A nanobody against hydroxymethylglutaryl-CoA reductase

The surface this nanobody covers is a patch of hydroxymethylglutaryl-CoA reductase from an Anaerolineae bacterium, made of a helical turn near the start of the chain, several loops and a little of one strand. All structures and outcomes here are computed predictions, and none has been measured.

The target sequence, possibly one domain of the enzyme, is: MSSTPVSILSKFYEQDSLHNTDDGFELVFRNRLAPTTLIGVGPLTIDGEQYSGEQVVIQLERPREGHSRPPTPIVRTAEQISDEKRVSFGVNVIARVAVSGPQLSPGPYRVALALRTKEVGDITVTADDEIVAEP

The starting nanobody is: QVQLVESGGGLVRTGGSLRLSCAASGSDVTLLLAKWYRQAPGLQREWIATIFKDGSVTYASSVEGRFTGSRENEETVYLYLNNLEPEDTAVYYCEVVILEGLGEYWGQGTQVTVSS

The predicted pose of the binder on its target:
Amino acid sequence: MSSTPVSILSKFYEQDSLHNTDDGFELVFRNRLAPTTLIGVGPLTIDGEQYSGEQVVIQLERPREGHSRPPTPIVRTAEQISDEKRVSFGVNVIARVAVSGPQLSPGPYRVALALRTKEVGDITVTADDEIVAEP
Amino acid sequence: QVQLVESGGGLVRTGGSLRLSCAASGSDVTLLLAKWYRQAPGLQREWIATIFKDGSVTYASSVEGRFTGSRENEETVYLYLNNLEPEDTAVYYCEVVILEGLGEYWGQGTQVTVSS
Repeated sequence: MSSTPVSILSKFYEQDSLHNTDDGFELVFRNRLAPTTLIGVGPLTIDGEQYSGEQVVIQLERPREGHSRPPTPIVRTAEQISDEKRVSFGVNVIARVAVSGPQLSPGPYRVALALRTKEVGDITVTADDEIVAEP
Repeated sequence: QVQLVESGGGLVRTGGSLRLSCAASGSDVTLLLAKWYRQAPGLQREWIATIFKDGSVTYASSVEGRFTGSRENEETVYLYLNNLEPEDTAVYYCEVVILEGLGEYWGQGTQVTVSS
């Protein structure tokens, strides 16, 4: 049995997922921890700049079961997720986080996403990624 | 440094019960969650239960109704194994995530042997 610890952060962020979109930018998380219930999302912090509320859209993409087509994604703004409006966040569910606002310049960034969950409390996922210049 | 110790295994007869313990030690250790697995000789490791920080528990269908997980305190969880059968013979492992630093840790395993 391996005794080497593995940081939860390396299991929660999809490396190389940070990229610009027509309306801002997007990055991707995947729940590799355990089935949880989101009761809050945000702020998202990119090199110290914070994004929250209606400008942050979370799309939850659940994996298909067997050979059936995948379930329809659940789409919410960060404003729409609260203790009163909970959202299931199961194992291997992709959370695609899209931010409306200015695009990011090419280069490296430190990202941090705050998550509030019922089962395990507050977690902040941090990672380093980059915006790649388009050819 | 976090140390993780499983205990409570042993030899029991069919129909018997055991209580497994998974305890983390260190400075300011809080279990975010604990997962119990087992591995019988020649088989792949099988997930059995997840015990969450809020005390809720999810189970694999193979053990639901017979095994019960619980959280004793911030650093210790139990797995109660009831109505044991010979096919429950395995090494039982605890894998935890610690809130402080968000590290994952595994224990050395504890042997459970169920005799006819």

Numbering runs sequentially along each chain and follows no antibody scheme. Each mutant is built on the baseline, the best design so far, and compared with it.

Introducing D to N at position 54, in the binder's CDR2 loop, raises its predicted affinity. The starting design has no reliably modelled pose, whereas N54 hydrogen bonds to the backbone of target K118 and both packs against and pairs backbones with target E119. A neutral amide plausibly sits beside that glutamate more comfortably than a negative charge does. This mutant becomes the baseline.

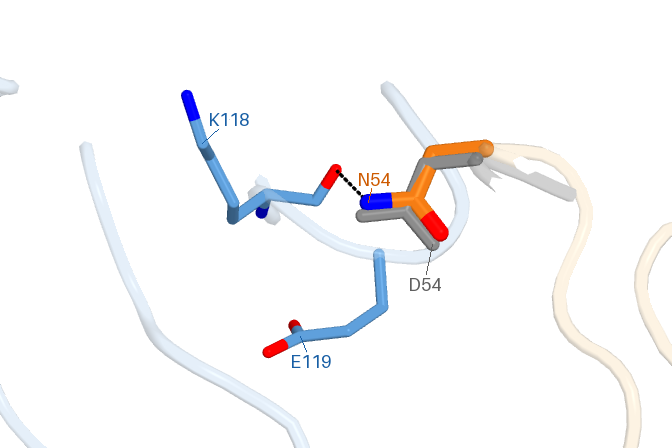
D to N at position 54 beside target K118 and E119, with the old side chain gray, the new one orange and target residues blue. Here and below, any dashes link polar atoms that lie close in one sampled model; the text follows the consensus of the predictions, so the two can differ.

F to K at position 52 with G to R at position 101 makes predicted binding much weaker. In the baseline, F52 in CDR2 rests on target A34 and E119, while G101 in CDR3 only grazes target I8. The mutant cannot be placed with confidence, so either new charge could be responsible. The baseline stays.

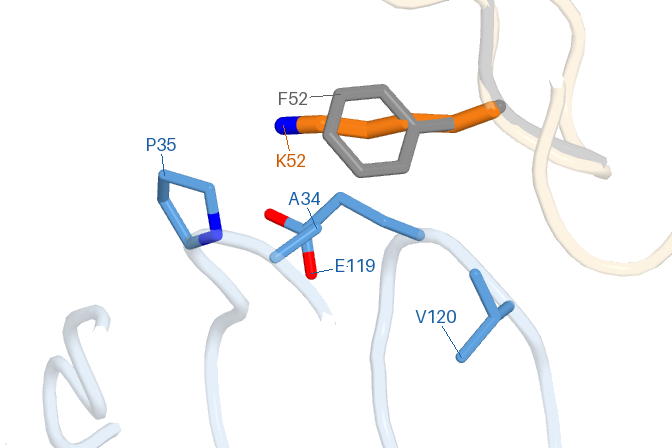
F to K at position 52, laid onto the earlier pose, with target A34, P35, E119 and V120.

Following E to L at position 104, in CDR3, predicted affinity decreases. E104 forms a salt bridge with target K11, whereas leucine merely brushes target P5 and V6. Binder L33 gains packing on target V120, but binder L102 loses its packing on target I8. In this baseline, the new contacts apparently fail to repay those losses, and E104 is kept.

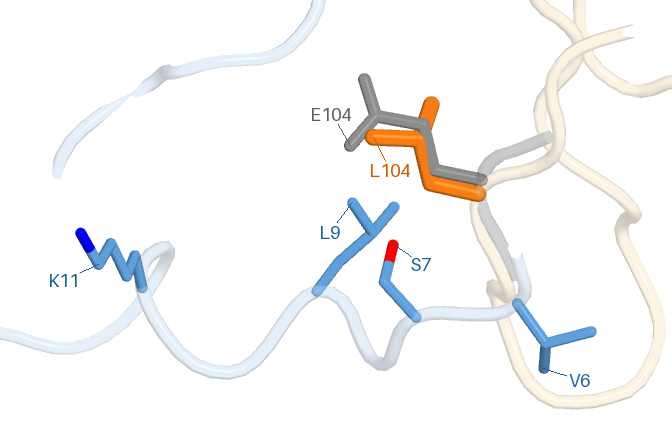
E to L at position 104, with target V6, S7, L9 and K11.

The binder carrying F to Y at position 52 and G to L at position 103 shows a predicted gain in affinity. Tyrosine keeps the ring's contacts with target A34 and E119, reaches target V120 and adds a hydrogen bond to the backbone of target P35. In CDR3, G103 has no lasting contact, while leucine lies against target P5 and S7. Either addition could help, and both enter the baseline.

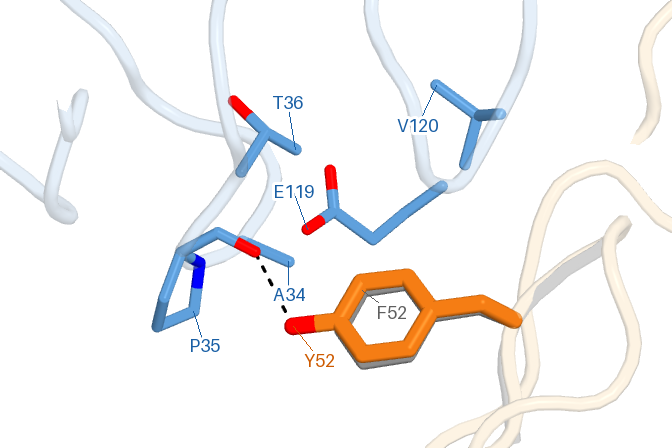
F to Y at position 52, with target A34, P35, T36, E119 and V120.

With T to I at position 30, K to R at position 35 and L to M at position 102, binding is expected to be enhanced. In CDR1, neither residue at position 30 holds a contact, and R35 hydrogen bonds to the backbone of target L33 just as lysine does. The visible change is in CDR3. L102 pairs backbones with target I8 and packs on target L9; M102 keeps both contacts and also packs on target I8, F12, L33 and I123. Flexible methionine seems suited to this hydrophobic cluster, though its contribution is not isolated. All three substitutions are carried forward.

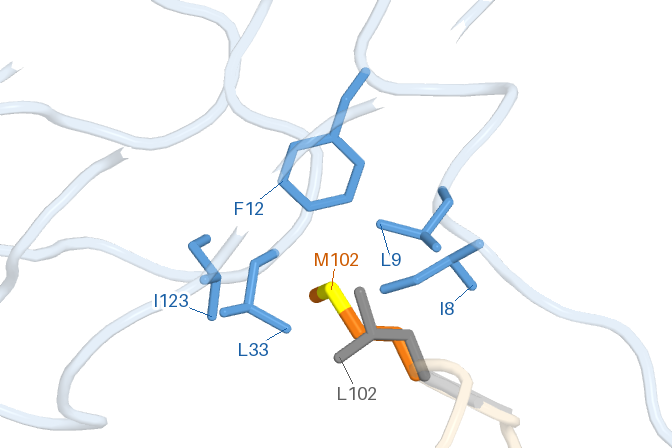
L to M at position 102, with target I8, L9, F12, L33 and I123.

Introducing Y to K at position 52 and E to D at position 104 sharply lowers predicted affinity. Lysine gives up the tyrosine's packing and hydrogen bond and scarcely reaches target P35, while binder K53 and N54 lose contacts along target K118 to V120. In this baseline, E104 pairs backbones with target V6 and packs on target I8. Aspartate does the same and adds a salt bridge to target K11, so suspicion falls mainly on position 52. Neither substitution is kept.

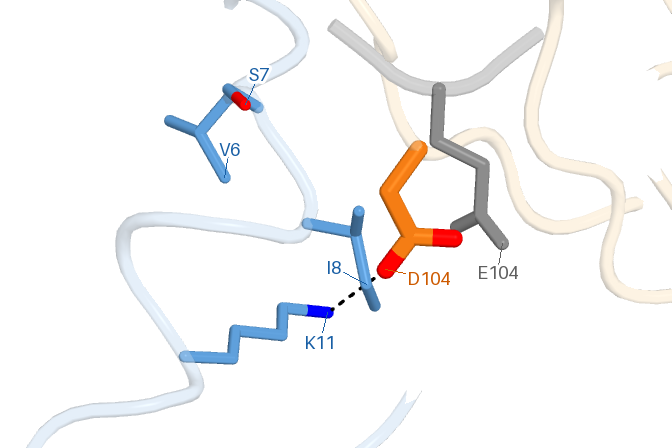
E to D at position 104, with target V6, S7, I8 and K11.

Combining G to R at position 55, G to E at position 101 and E to I at position 104 makes modelled binding far weaker. Position 55, in CDR2, has no stable contact either way. E101 retains the glycine's backbone hydrogen bond to target S7, and I104 retains the glutamate's contacts while adding packing on target V6. Binder M102 does lose target F12 and L33, but the contacts do not identify which substitution is at fault. The baseline stands.

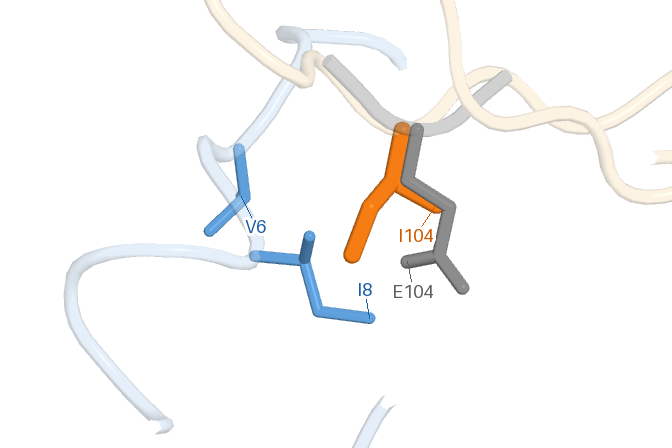
E to I at position 104, with target V6 and I8.

Following Y to L at position 52, predicted affinity falls steeply. Leucine only skims target A34 and cannot supply the hydrogen bond to target P35. Binder K53 and N54 again lose contacts, and new polar links from binder R35 to target R32 and binder E104 to target K11 do not compensate. A hydrophobic side chain alone appears insufficient, and Y52 stays.

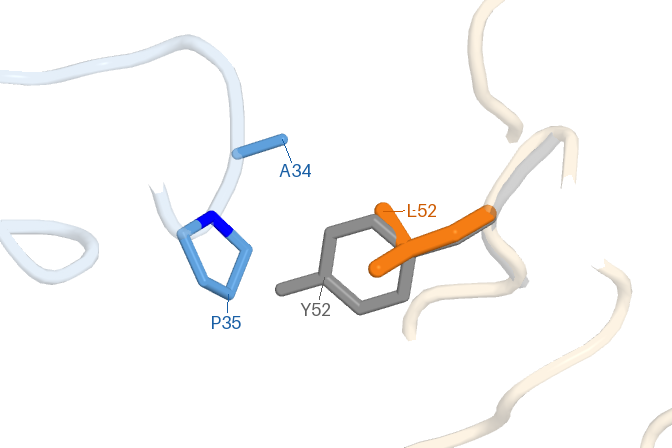
Y to L at position 52, with the old binder laid onto the new pose, beside target A34 and P35.

The binder carrying R to K at position 35, M to L at position 102 and L to G at position 103, all reversions, shows a large predicted loss of affinity. K35 keeps its hydrogen bond, but L102 no longer reaches target L33 or I123, and G103 loses the leucine's packing on target P5 and S7. CDR3 also loses its backbone hydrogen bonds to target V6, S7 and I8, suggesting that packing helps hold this loop in register. The three effects cannot be separated, and the baseline remains.

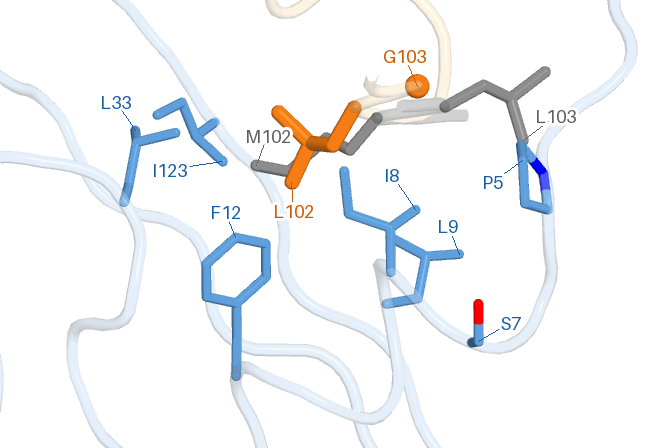
M to L at position 102 and L to G at position 103, with target P5, S7, I8, L9, F12, L33 and I123.

With S to W at position 56, in CDR2, binding is expected to be greatly reduced. Serine lightly touches target E119, whereas tryptophan packs on target P35. Binder Y52 now also packs on that proline but loses its hydrogen bond there and its contact with target E119. The bulky ring probably displaces a more useful arrangement, and S56 is retained.

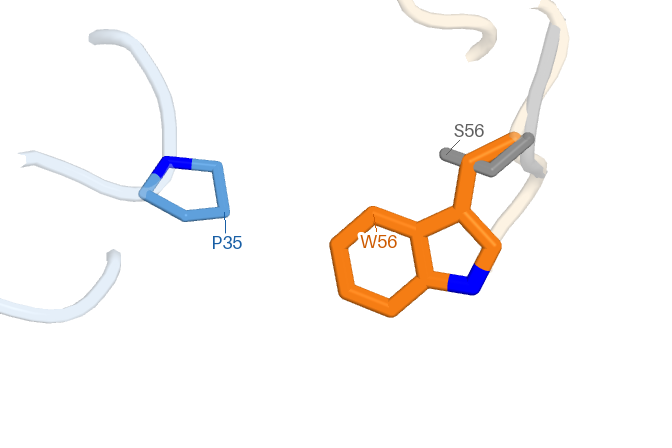
S to W at position 56, with the old binder laid onto the new pose, beside target P35.

Introducing R to L at position 35 lowers predicted affinity substantially. Leucine packs on target L33 but cannot replace the arginine's hydrogen bond to that residue's backbone. Binder K53, N54 and M102 each lose a contact too. The position seems to need a hydrogen bond donor, and R35 stays.

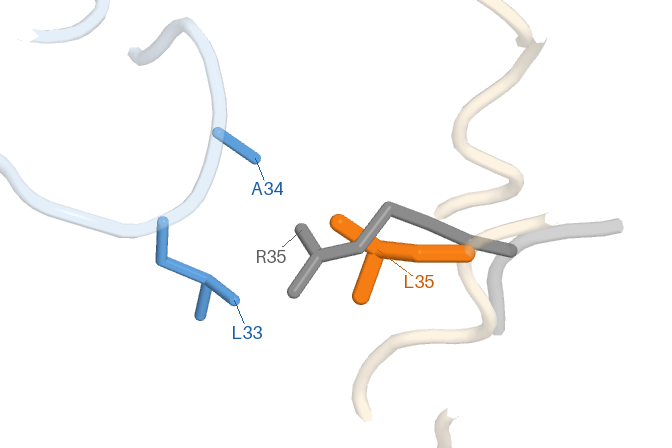
R to L at position 35, with target L33 and A34.

Y to F at position 52 makes predicted binding much weaker. Phenylalanine packs on target A34, P35 and V91, but leaves target E119 and makes no hydrogen bond to P35. Binder R35 shifts its hydrogen bond from target L33 to R32, and binder K53 and N54 lose contacts. Since only a hydroxyl is removed, that group likely helps position the interface. The baseline keeps tyrosine.

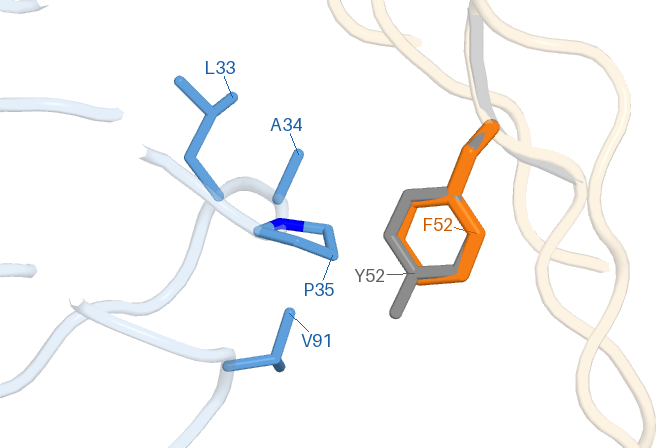
Y to F at position 52, with the old binder laid onto the new pose, beside target L33, A34, P35 and V91.

Following G to E at position 101 and E to I at position 104, computed affinity decreases sharply. Both positions keep their contacts with target V6, S7 and I8, so the contacts leave this result unexplained. It does show that the pair is unfavorable even without arginine at position 55. The baseline is unchanged.

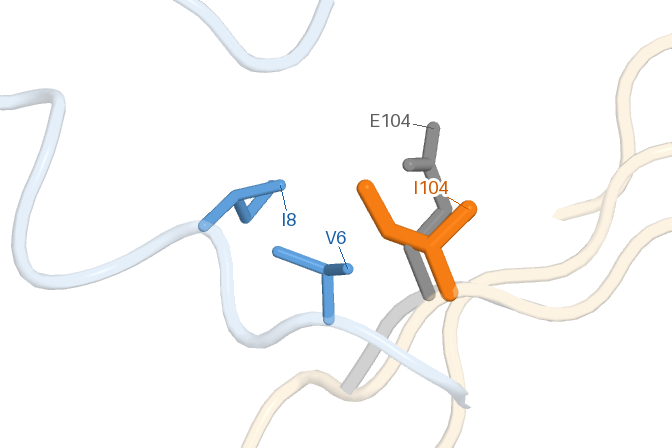
E to I at position 104, with target V6 and I8.

The binder carrying R to M at position 35 shows a large predicted loss of affinity. The arginine's hydrogen bond to target L33 gives way to a complex with no dependable pose. Like leucine, methionine has no donor on its side chain, which fits the same explanation. R35 remains.

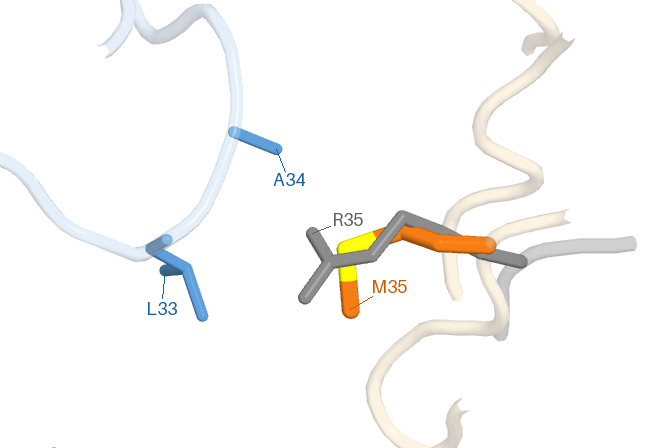
R to M at position 35, with target L33 and A34.

With D to G at position 28 and E to I at position 104, binding is expected to be roughly maintained. Position 28, in CDR1, has no persistent contact before or after. I104 preserves the contacts with target V6 and I8, although binder M102 loses target F12. Isoleucine therefore looks tolerable, pointing to E101 as the earlier liability, unless G28 is masking a cost. The baseline is retained.

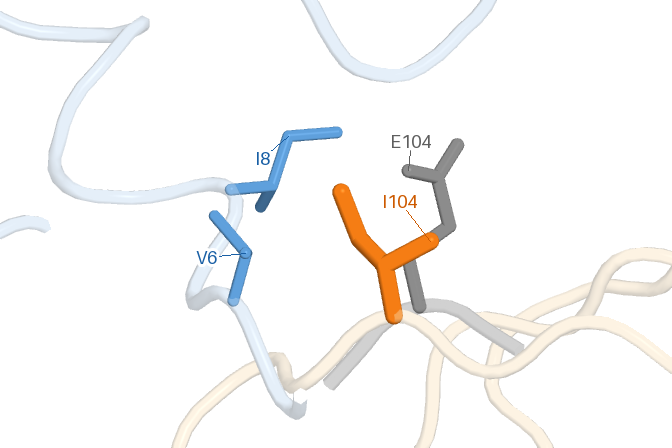
E to I at position 104, with target V6 and I8.

Introducing Y to S at position 52, N to T at position 54 and G to A at position 101 greatly lowers predicted affinity. The baseline residues hydrogen bond to target P35, K118, E119 and S7, whereas the mutant has no trustworthy pose. Losing tyrosine fits the earlier pattern, but any of the three could contribute. None is adopted.

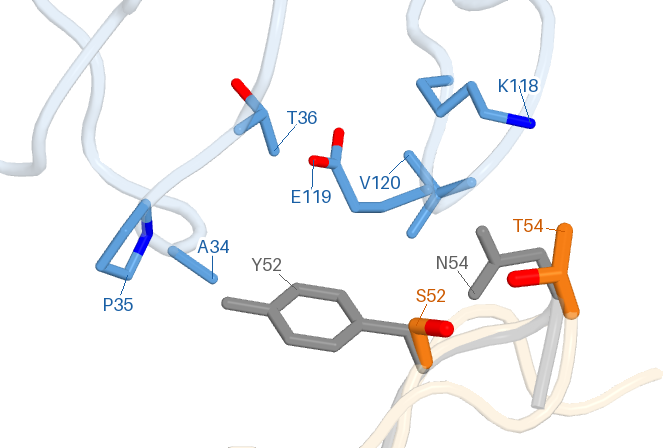
Y to S at position 52 and N to T at position 54, laid onto the earlier pose, with target A34, P35, T36, K118, E119 and V120.

The best design overall carries I30, R35, Y52, N54, M102 and L103. It is predicted to bind far better than the start, with a moderately confident interface.

Its sequence is: QVQLVESGGGLVRTGGSLRLSCAASGSDVILLLARWYRQAPGLQREWIATIYKNGSVTYASSVEGRFTGSRENEETVYLYLNNLEPEDTAVYYCEVVILEGMLEYWGQGTQVTVSS

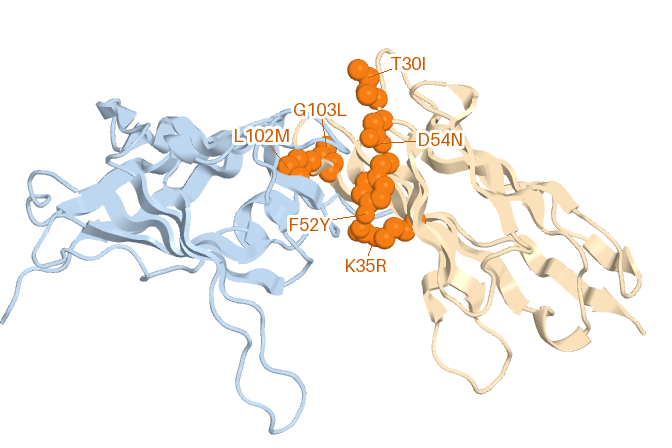
The final complex, with the target pale blue, the binder pale orange and the side chains that differ from the start as orange spheres.

Against this target, the predictions favor hydrogen bonds to exposed backbone combined with hydrophobic packing. The binder does best with a long donor such as arginine at position 35 for target L33, a tyrosine with both ring and hydroxyl at 52 for target A34, P35 and E119, and a neutral asparagine at 54 for target K118 and E119. In CDR3, the favored arrangement pairs backbone with target V6 to I8, sets methionine at 102 into the cluster around target I8, L9 and F12, and lays leucine at 103 over target P5, though those two side chains are only tested in combinations.

The predictions argue against nonpolar residues at binder position 35, replacing Y52 and tryptophan-sized bulk at 56. Glycine looks safest at 101, although it is never changed alone. Position 104 appears more forgiving once its backbone pairs with target V6, and its salt bridge to target K11, present in several much poorer mutants, is no sign of a better design by itself.